The binder covered a largely hydrophobic surface of the target, a Bro-N domain-containing protein, where helices rich in nonpolar side chains adjoined a set of strands and an acidic loop. All structures and binding outcomes described here were predicted by computation, and none was measured.

Target sequence: MNELKLFENRQIRSTWDDEKEEWFFSIVDIVGALTESSNPRRYWSDLKRKITDEESGIELYEKIVQLKMQSSNGKFYSTDAADMAGIFRIIQSIPSPKAEPFKLWL

Starting 77-residue minibinder: DETIIVDIPSGNARAIVRFFLYPTENAEERLEEKLEEAEEEGDPEEARRVREKLRKNDRMRRLFEEMLRRMEEKERQ

Modelled complex:
Amino acid sequence: MNELKLFENRQIRSTWDDEKEEWFFSIVDIVGALTESSNPRRYWSDLKRKITDEESGIELYEKIVQLKMQSSNGKFYSTDAADMAGIFRIIQSIPSPKAEPFKLWL
Amino acid sequence: DETIIVDIPSGNARAIVRFFLYPTENAEERLEEKLEEAEEEGDPEEARRVREKLRKNDRMRRLFEEMLRRMEEKERQ
């Protein structure tokens, strides 16, 4: 199975990339699950802009890739994704108290 | 010290970290198969490359396990 199971009634779209030999995850799905935002796509769009505006975000921006992933309407769209290390770094940029456990690690 | 209502914020973070343990295990299985193939074919460059990926994956798994341990300790306070 190339997709991982639901957690807390939220799907985290994920896929194994054979060439890179890594799992990639939909960033919007992770952000939505962590923050419980009513508009995860908007939340990620704002966060992505913040990351790209900071010089320290250059290496993080480079870890974001575009992957075709299935949306709720059944169609596939280009979706921002990152591997596990990239997701961990993106979560640390989230300005919500819900991301605090990830920030304490670094 | 922390009298935080832990169920939602801590639960979401813990749930996400626990979720990531699954792909790290799956990645390990896939990479171990590639390592075995490289060793059987006598390809030391490929074996070395795959071992490096296994080490990276193991570092991520250990990180997530330590994070879970810390989250559980914090919730007991």

The binder's first helix laid Ile16, Val17, Phe19 and Phe20 across a target patch that included Phe25, Ile30 and Phe102. Its second helix covered target Met84, Phe88 and Trp105 and formed salt bridges with target Glu21 and Glu22. Each variant was made from, and compared with, the best design so far, and its changes were kept only if it ranked higher.

T3Q+F20L was predicted to be neutral. In the binder's strand, Gln3 gained a hydrogen bond to the backbone of target Gln70, where threonine had made no stable contact. The smaller Leu20 kept target Phe25 but no longer reached Ile30 or Ile87, so gain and loss may have cancelled.

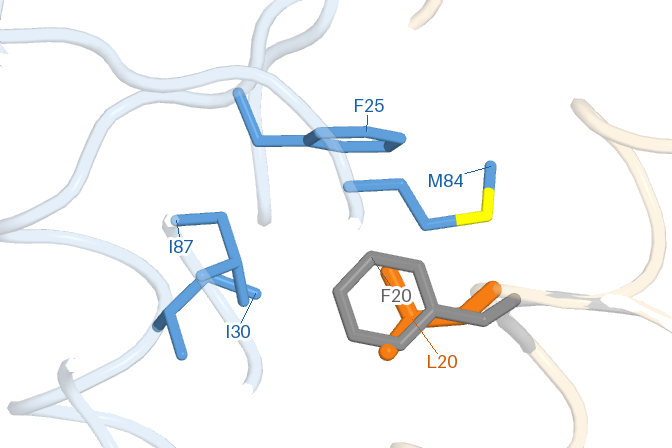
F20L is shown with target Phe25, Ile30, Met84 and Ile87 (old side chain gray, new side chain orange, target residues blue). Dashes in these pictures mark polar contacts in a single prediction; the description keeps to bonds found in a majority of the models.

For A15D+V17A+K56A+R70H, the computed verdict was a loss. Binder Ala56 gave up the salt bridge to target Glu22, while position 15 remained without a regular partner. Ala17 and His70 still met target Phe102 and Trp105, respectively, and no single change could be blamed.

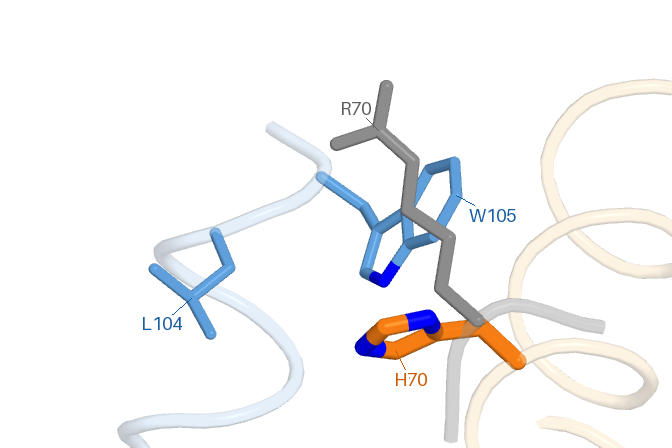
R70H is shown with target Leu104 and Trp105.

V17D+M67W was expected to lower affinity. Binder Asp17 lost valine's contact with target Phe102, while Trp67 met the same three aromatic residues as methionine had, and the binder shifted. A charge beside a nonpolar patch and extra bulk in the second helix were both plausible causes.

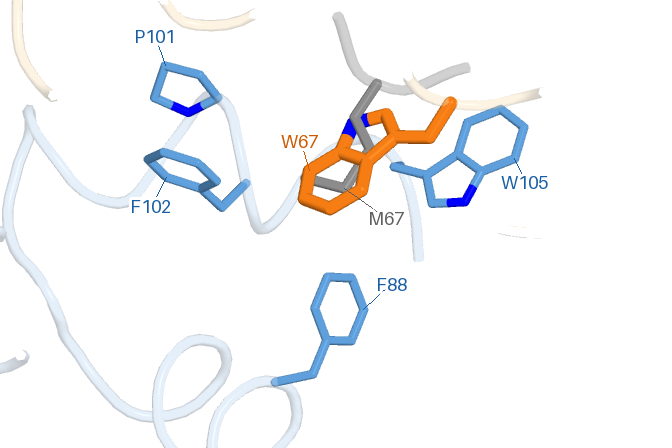
M67W is shown with target Phe88, Pro101, Phe102 and Trp105.

With A13P+R30S+R49N+L63F, the binder was predicted to fall far short of the starting design. It could not be placed reliably, so its new contacts were unknown. The original residues had engaged target Pro101 and Phe102, Trp16, Glu21, and Phe88 and Trp105, respectively. Proline may also have disturbed the first helix.

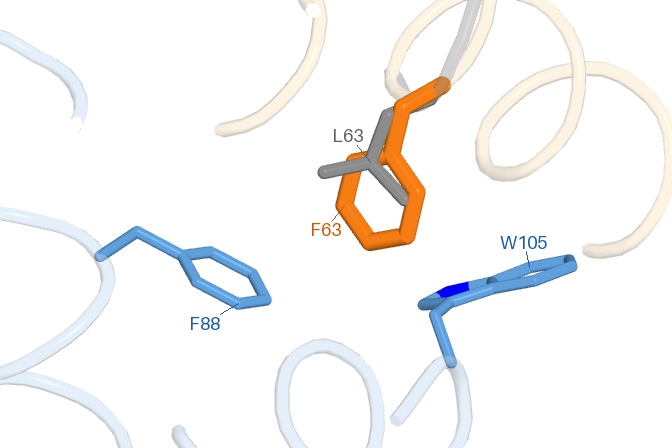
L63F is shown with target Phe88 and Trp105.

When changed by N12L+F20H+R30E+K53H, the binder was expected to bind far less strongly, and its placement was again uncertain. Loop residue Asn12 had only grazed the target, but Phe20 had occupied the hydrophobic patch, Arg30 had rested on target Trp16, and Lys53 had paired with target Glu22. Added polarity in the patch and less positive charge near the acidic loop could both have contributed.

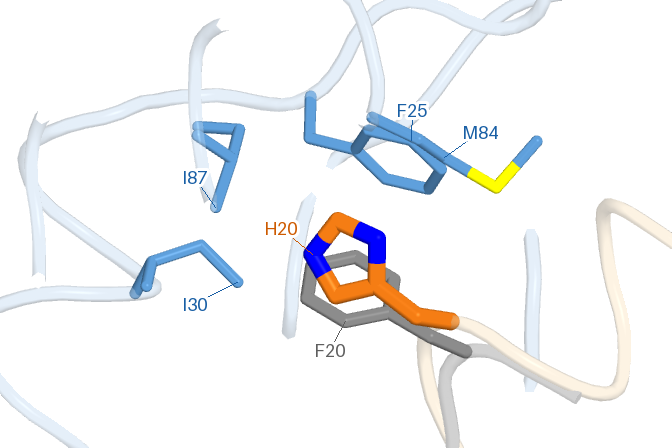
F20H, overlaid on the earlier design's pose, is shown with target Phe25, Ile30, Met84 and Ile87.

Next came S10K+I16L+P23A+M67I, which improved predicted binding. In the binder's loop, Lys10 reached target Glu8, Arg10 and Glu36, whereas serine had lacked a stable partner; the two acids may have offset repulsion from the arginine. Leu16 traded target Ala33 and Phe102 for Ile30, Ala23 released target Met84, and Ile67 traded target Trp105 for Pro101 and Leu104. All four changes were carried forward, their separate contributions unresolved.

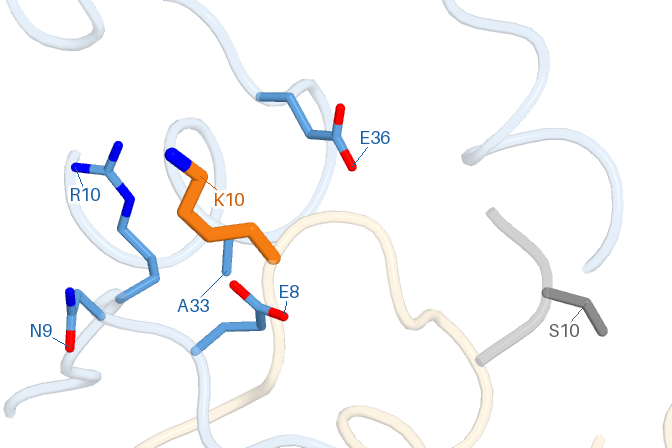
S10K is shown with target Glu8, Arg10 and Glu36, the old binder overlaid on the new pose.

D1N+R70Y was a predicted improvement. Binder Asn1 kept the hydrogen bonds to target Asp18 while removing a negative charge near target Asp17 and Asp18. In the second helix, Tyr70 spanned target Pro101, Leu104 and Trp105, where arginine had met only Leu104. Less repulsion, broader packing or both could explain the gain, and both changes were kept.

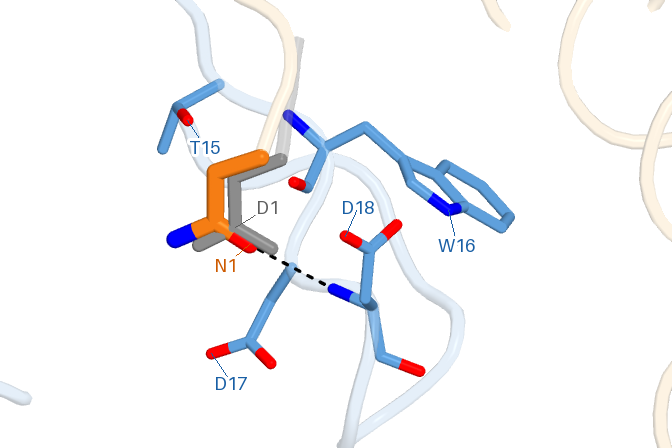
D1N is shown with target Thr15, Trp16, Asp17 and Asp18.

For M60H+E66V, the computed verdict was neutral. Both second-helix positions kept their partners, His60 against target Met84 and Ala85 and Val66 against target Trp105, suggesting some tolerance at these sites.

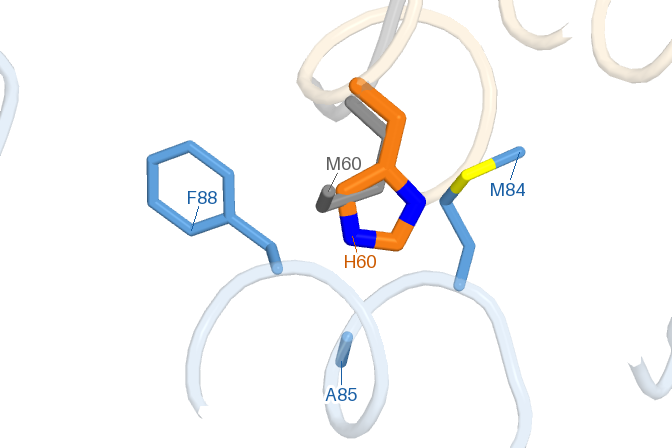
M60H is shown with target Met84, Ala85 and Phe88.

G11N+L16R+R30M+E66S was expected to lower affinity sharply and yielded no dependable model of the complex. The backbone of binder Gly11 had hydrogen-bonded to target Ala33 and Lys98, while Leu16, Arg30 and Glu66 had lain against target Ile30, Trp16 and Trp105, respectively. Arginine in the hydrophobic patch and loss of the loop's glycine were likely liabilities, although neither was tested alone.

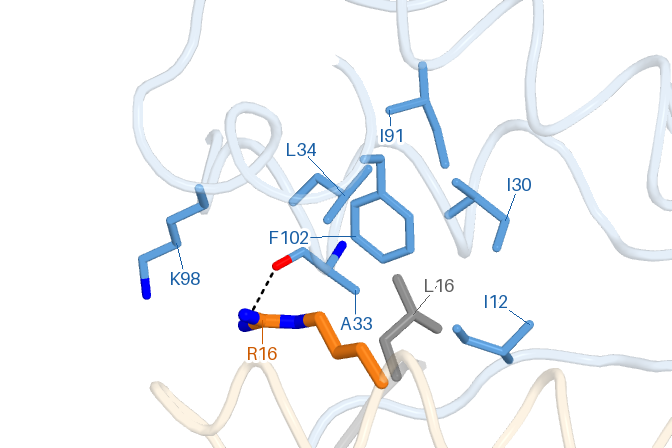
L16R is shown with target Ile12, Ile30, Leu34, Ile91 and Phe102.

With A13T+E66V, the binder was predicted to perform like the best design so far. At the start of the first helix, Thr13 settled against target Leu34 and Lys98, which alanine had only brushed, and Val66 again retained target Trp105. The closer contact brought no evident benefit.

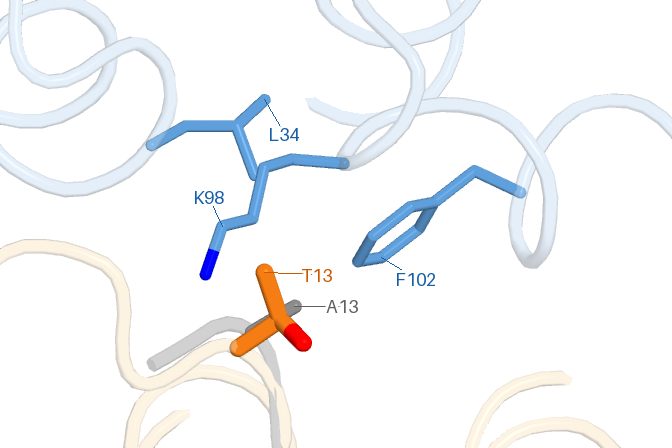
A13T is shown with target Leu34, Lys98 and Phe102.

When changed by A13V+V17E, the binder was expected to bind much less strongly. Val13 made fuller contact with target Lys98 and Phe102, but Glu17 put a carboxylate against Phe102 in place of valine, and binder Gly11 lost its hydrogen bond to Lys98. As with Asp17 earlier, an acid on this aromatic surface seemed a likely cause.

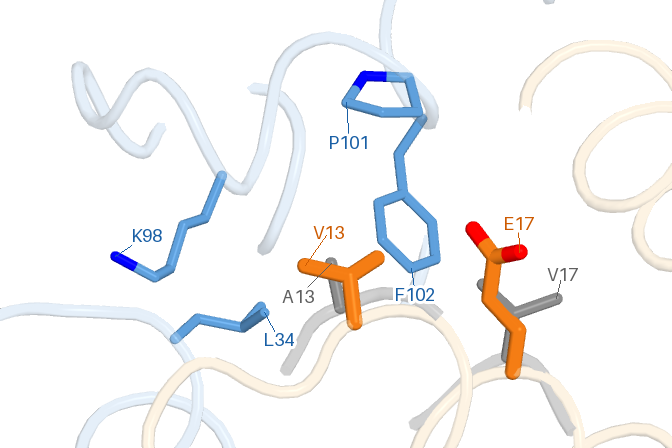
A13V+V17E is shown with target Leu34, Lys98, Pro101 and Phe102.

Next came E2W+E66W, which worsened predicted binding. In the binder's strand, Trp2 kept the backbone pairing with target Trp16 and added contacts with target Thr15 and Trp23, while Trp66 stayed on target Trp105. Binder Asn1 and Lys10 each lost a hydrogen bond, perhaps a cost of accommodating the larger rings.

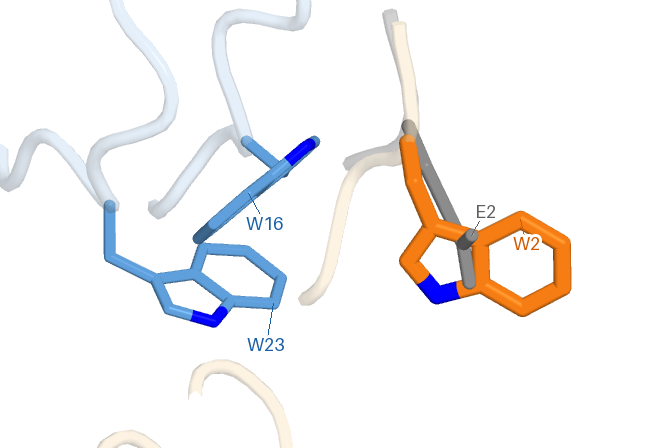
E2W is shown with target Trp16 and Trp23.

A27D+R49A was a large predicted setback. In the first helix, Asp27 hydrogen-bonded to target Trp23 instead of resting on Trp16, and in the second, Ala49 lost the salt bridge to target Glu21. The binder's strand also shed contacts with target Ile12 and Arg13, although binder Ile8 newly reached Ile12. Both changes made the binder more negative near the acidic loop, which may have mattered.

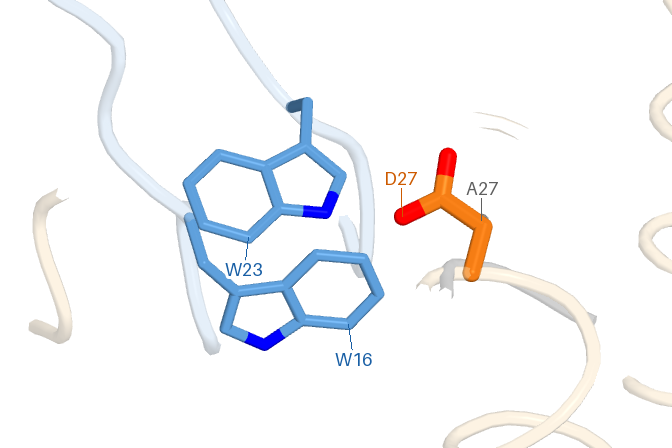
A27D is shown with target Trp16 and Trp23.

For N1W+D7Q+A13V+R30F, the computed verdict was a loss. Binder Trp1 lay against target Asp18 but lacked asparagine's hydrogen bond to its backbone. Gln7 added target Gln11, Val13 sat closer to target Leu34, Lys98 and Phe102, and Phe30 added target Glu21. Binder Phe64 and Met71 meanwhile parted from Phe102, which may have helped outweigh these additions.

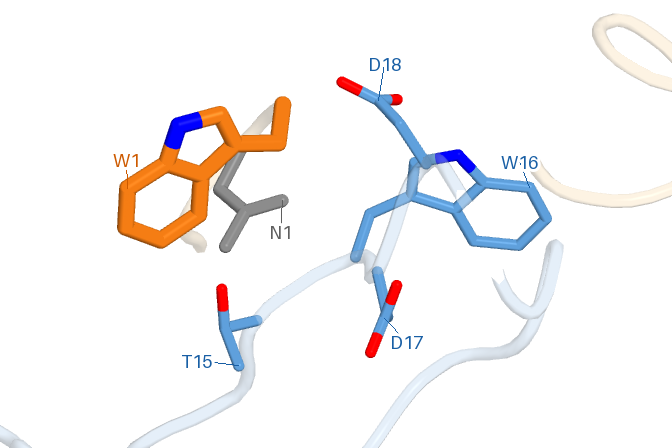
N1W is shown with target Thr15, Trp16, Asp17 and Asp18.

N12W+K56N was expected to lower affinity greatly. Binder position 12 only skimmed target Ala33 with either side chain, and position 56 had no lasting contact before or after. Contacts were lost at the binder's N-terminus and strand, but those at the changed sites did not explain the result.

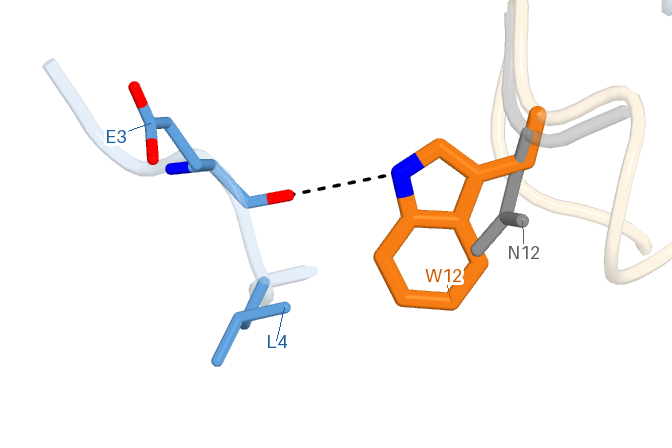
N12W is shown with target Glu3 and Leu4.

With G11E+Y70M, the binder was predicted to underperform the best design so far. Glu11 touched target Lys98 but lacked glycine's backbone hydrogen bonds to that residue and Ala33. Met70 kept target Trp105 but lost Pro101 and Leu104. Either change could have been responsible.

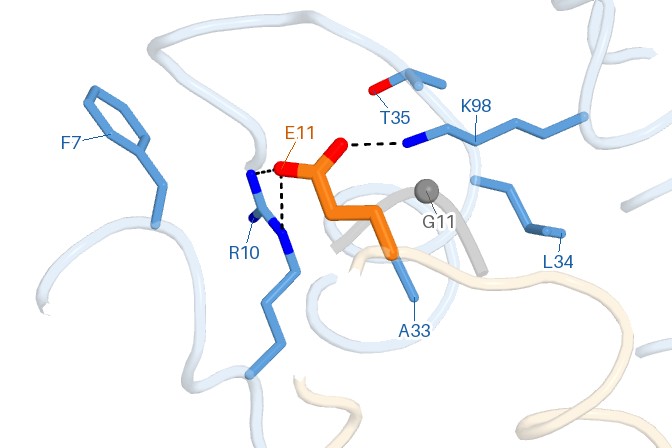
G11E is shown with target Arg10, Ala33, Leu34 and Lys98.

The best design overall carried D1N+S10K+I16L+P23A+M67I+R70Y. It ranked above the starting design, and its interface was predicted with confidence.

Final sequence: NETIIVDIPKGNARALVRFFLYATENAEERLEEKLEEAEEEGDPEEARRVREKLRKNDRMRRLFEEILRYMEEKERQ

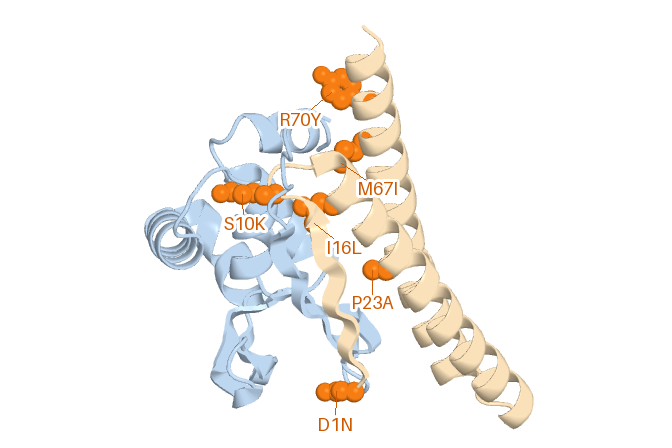
The final complex is shown with the target pale blue, the binder pale orange and side chains that differ from the start as orange spheres.

The predictions favored a binder that paired its strand with the target's backbone from Arg10 to Trp16 and covered the adjoining hydrophobic surface with two helices. Nonpolar side chains at binder positions 16, 17, 19, 20, 63, 64 and 67 formed the core, extended by an aromatic residue at 70. Around it, the favored design had a neutral hydrogen-bonding residue at 1, lysine at 10, glycine at 11, alanines at 23 and 27, and basic residues at 34, 49 and 53 facing target Glu21 and Glu22. Binder positions 13, 60 and 66 accepted some substitutions without gain.

Because changes always came in groups, the features to avoid were inferred. The predictions disfavored charge at binder positions 16 and 17, loss of positive charge near the target's acidic loop, and replacement of the binder's Gly11 or Asn12. Every variant that introduced a tryptophan also ranked lower, even where the ring added contacts.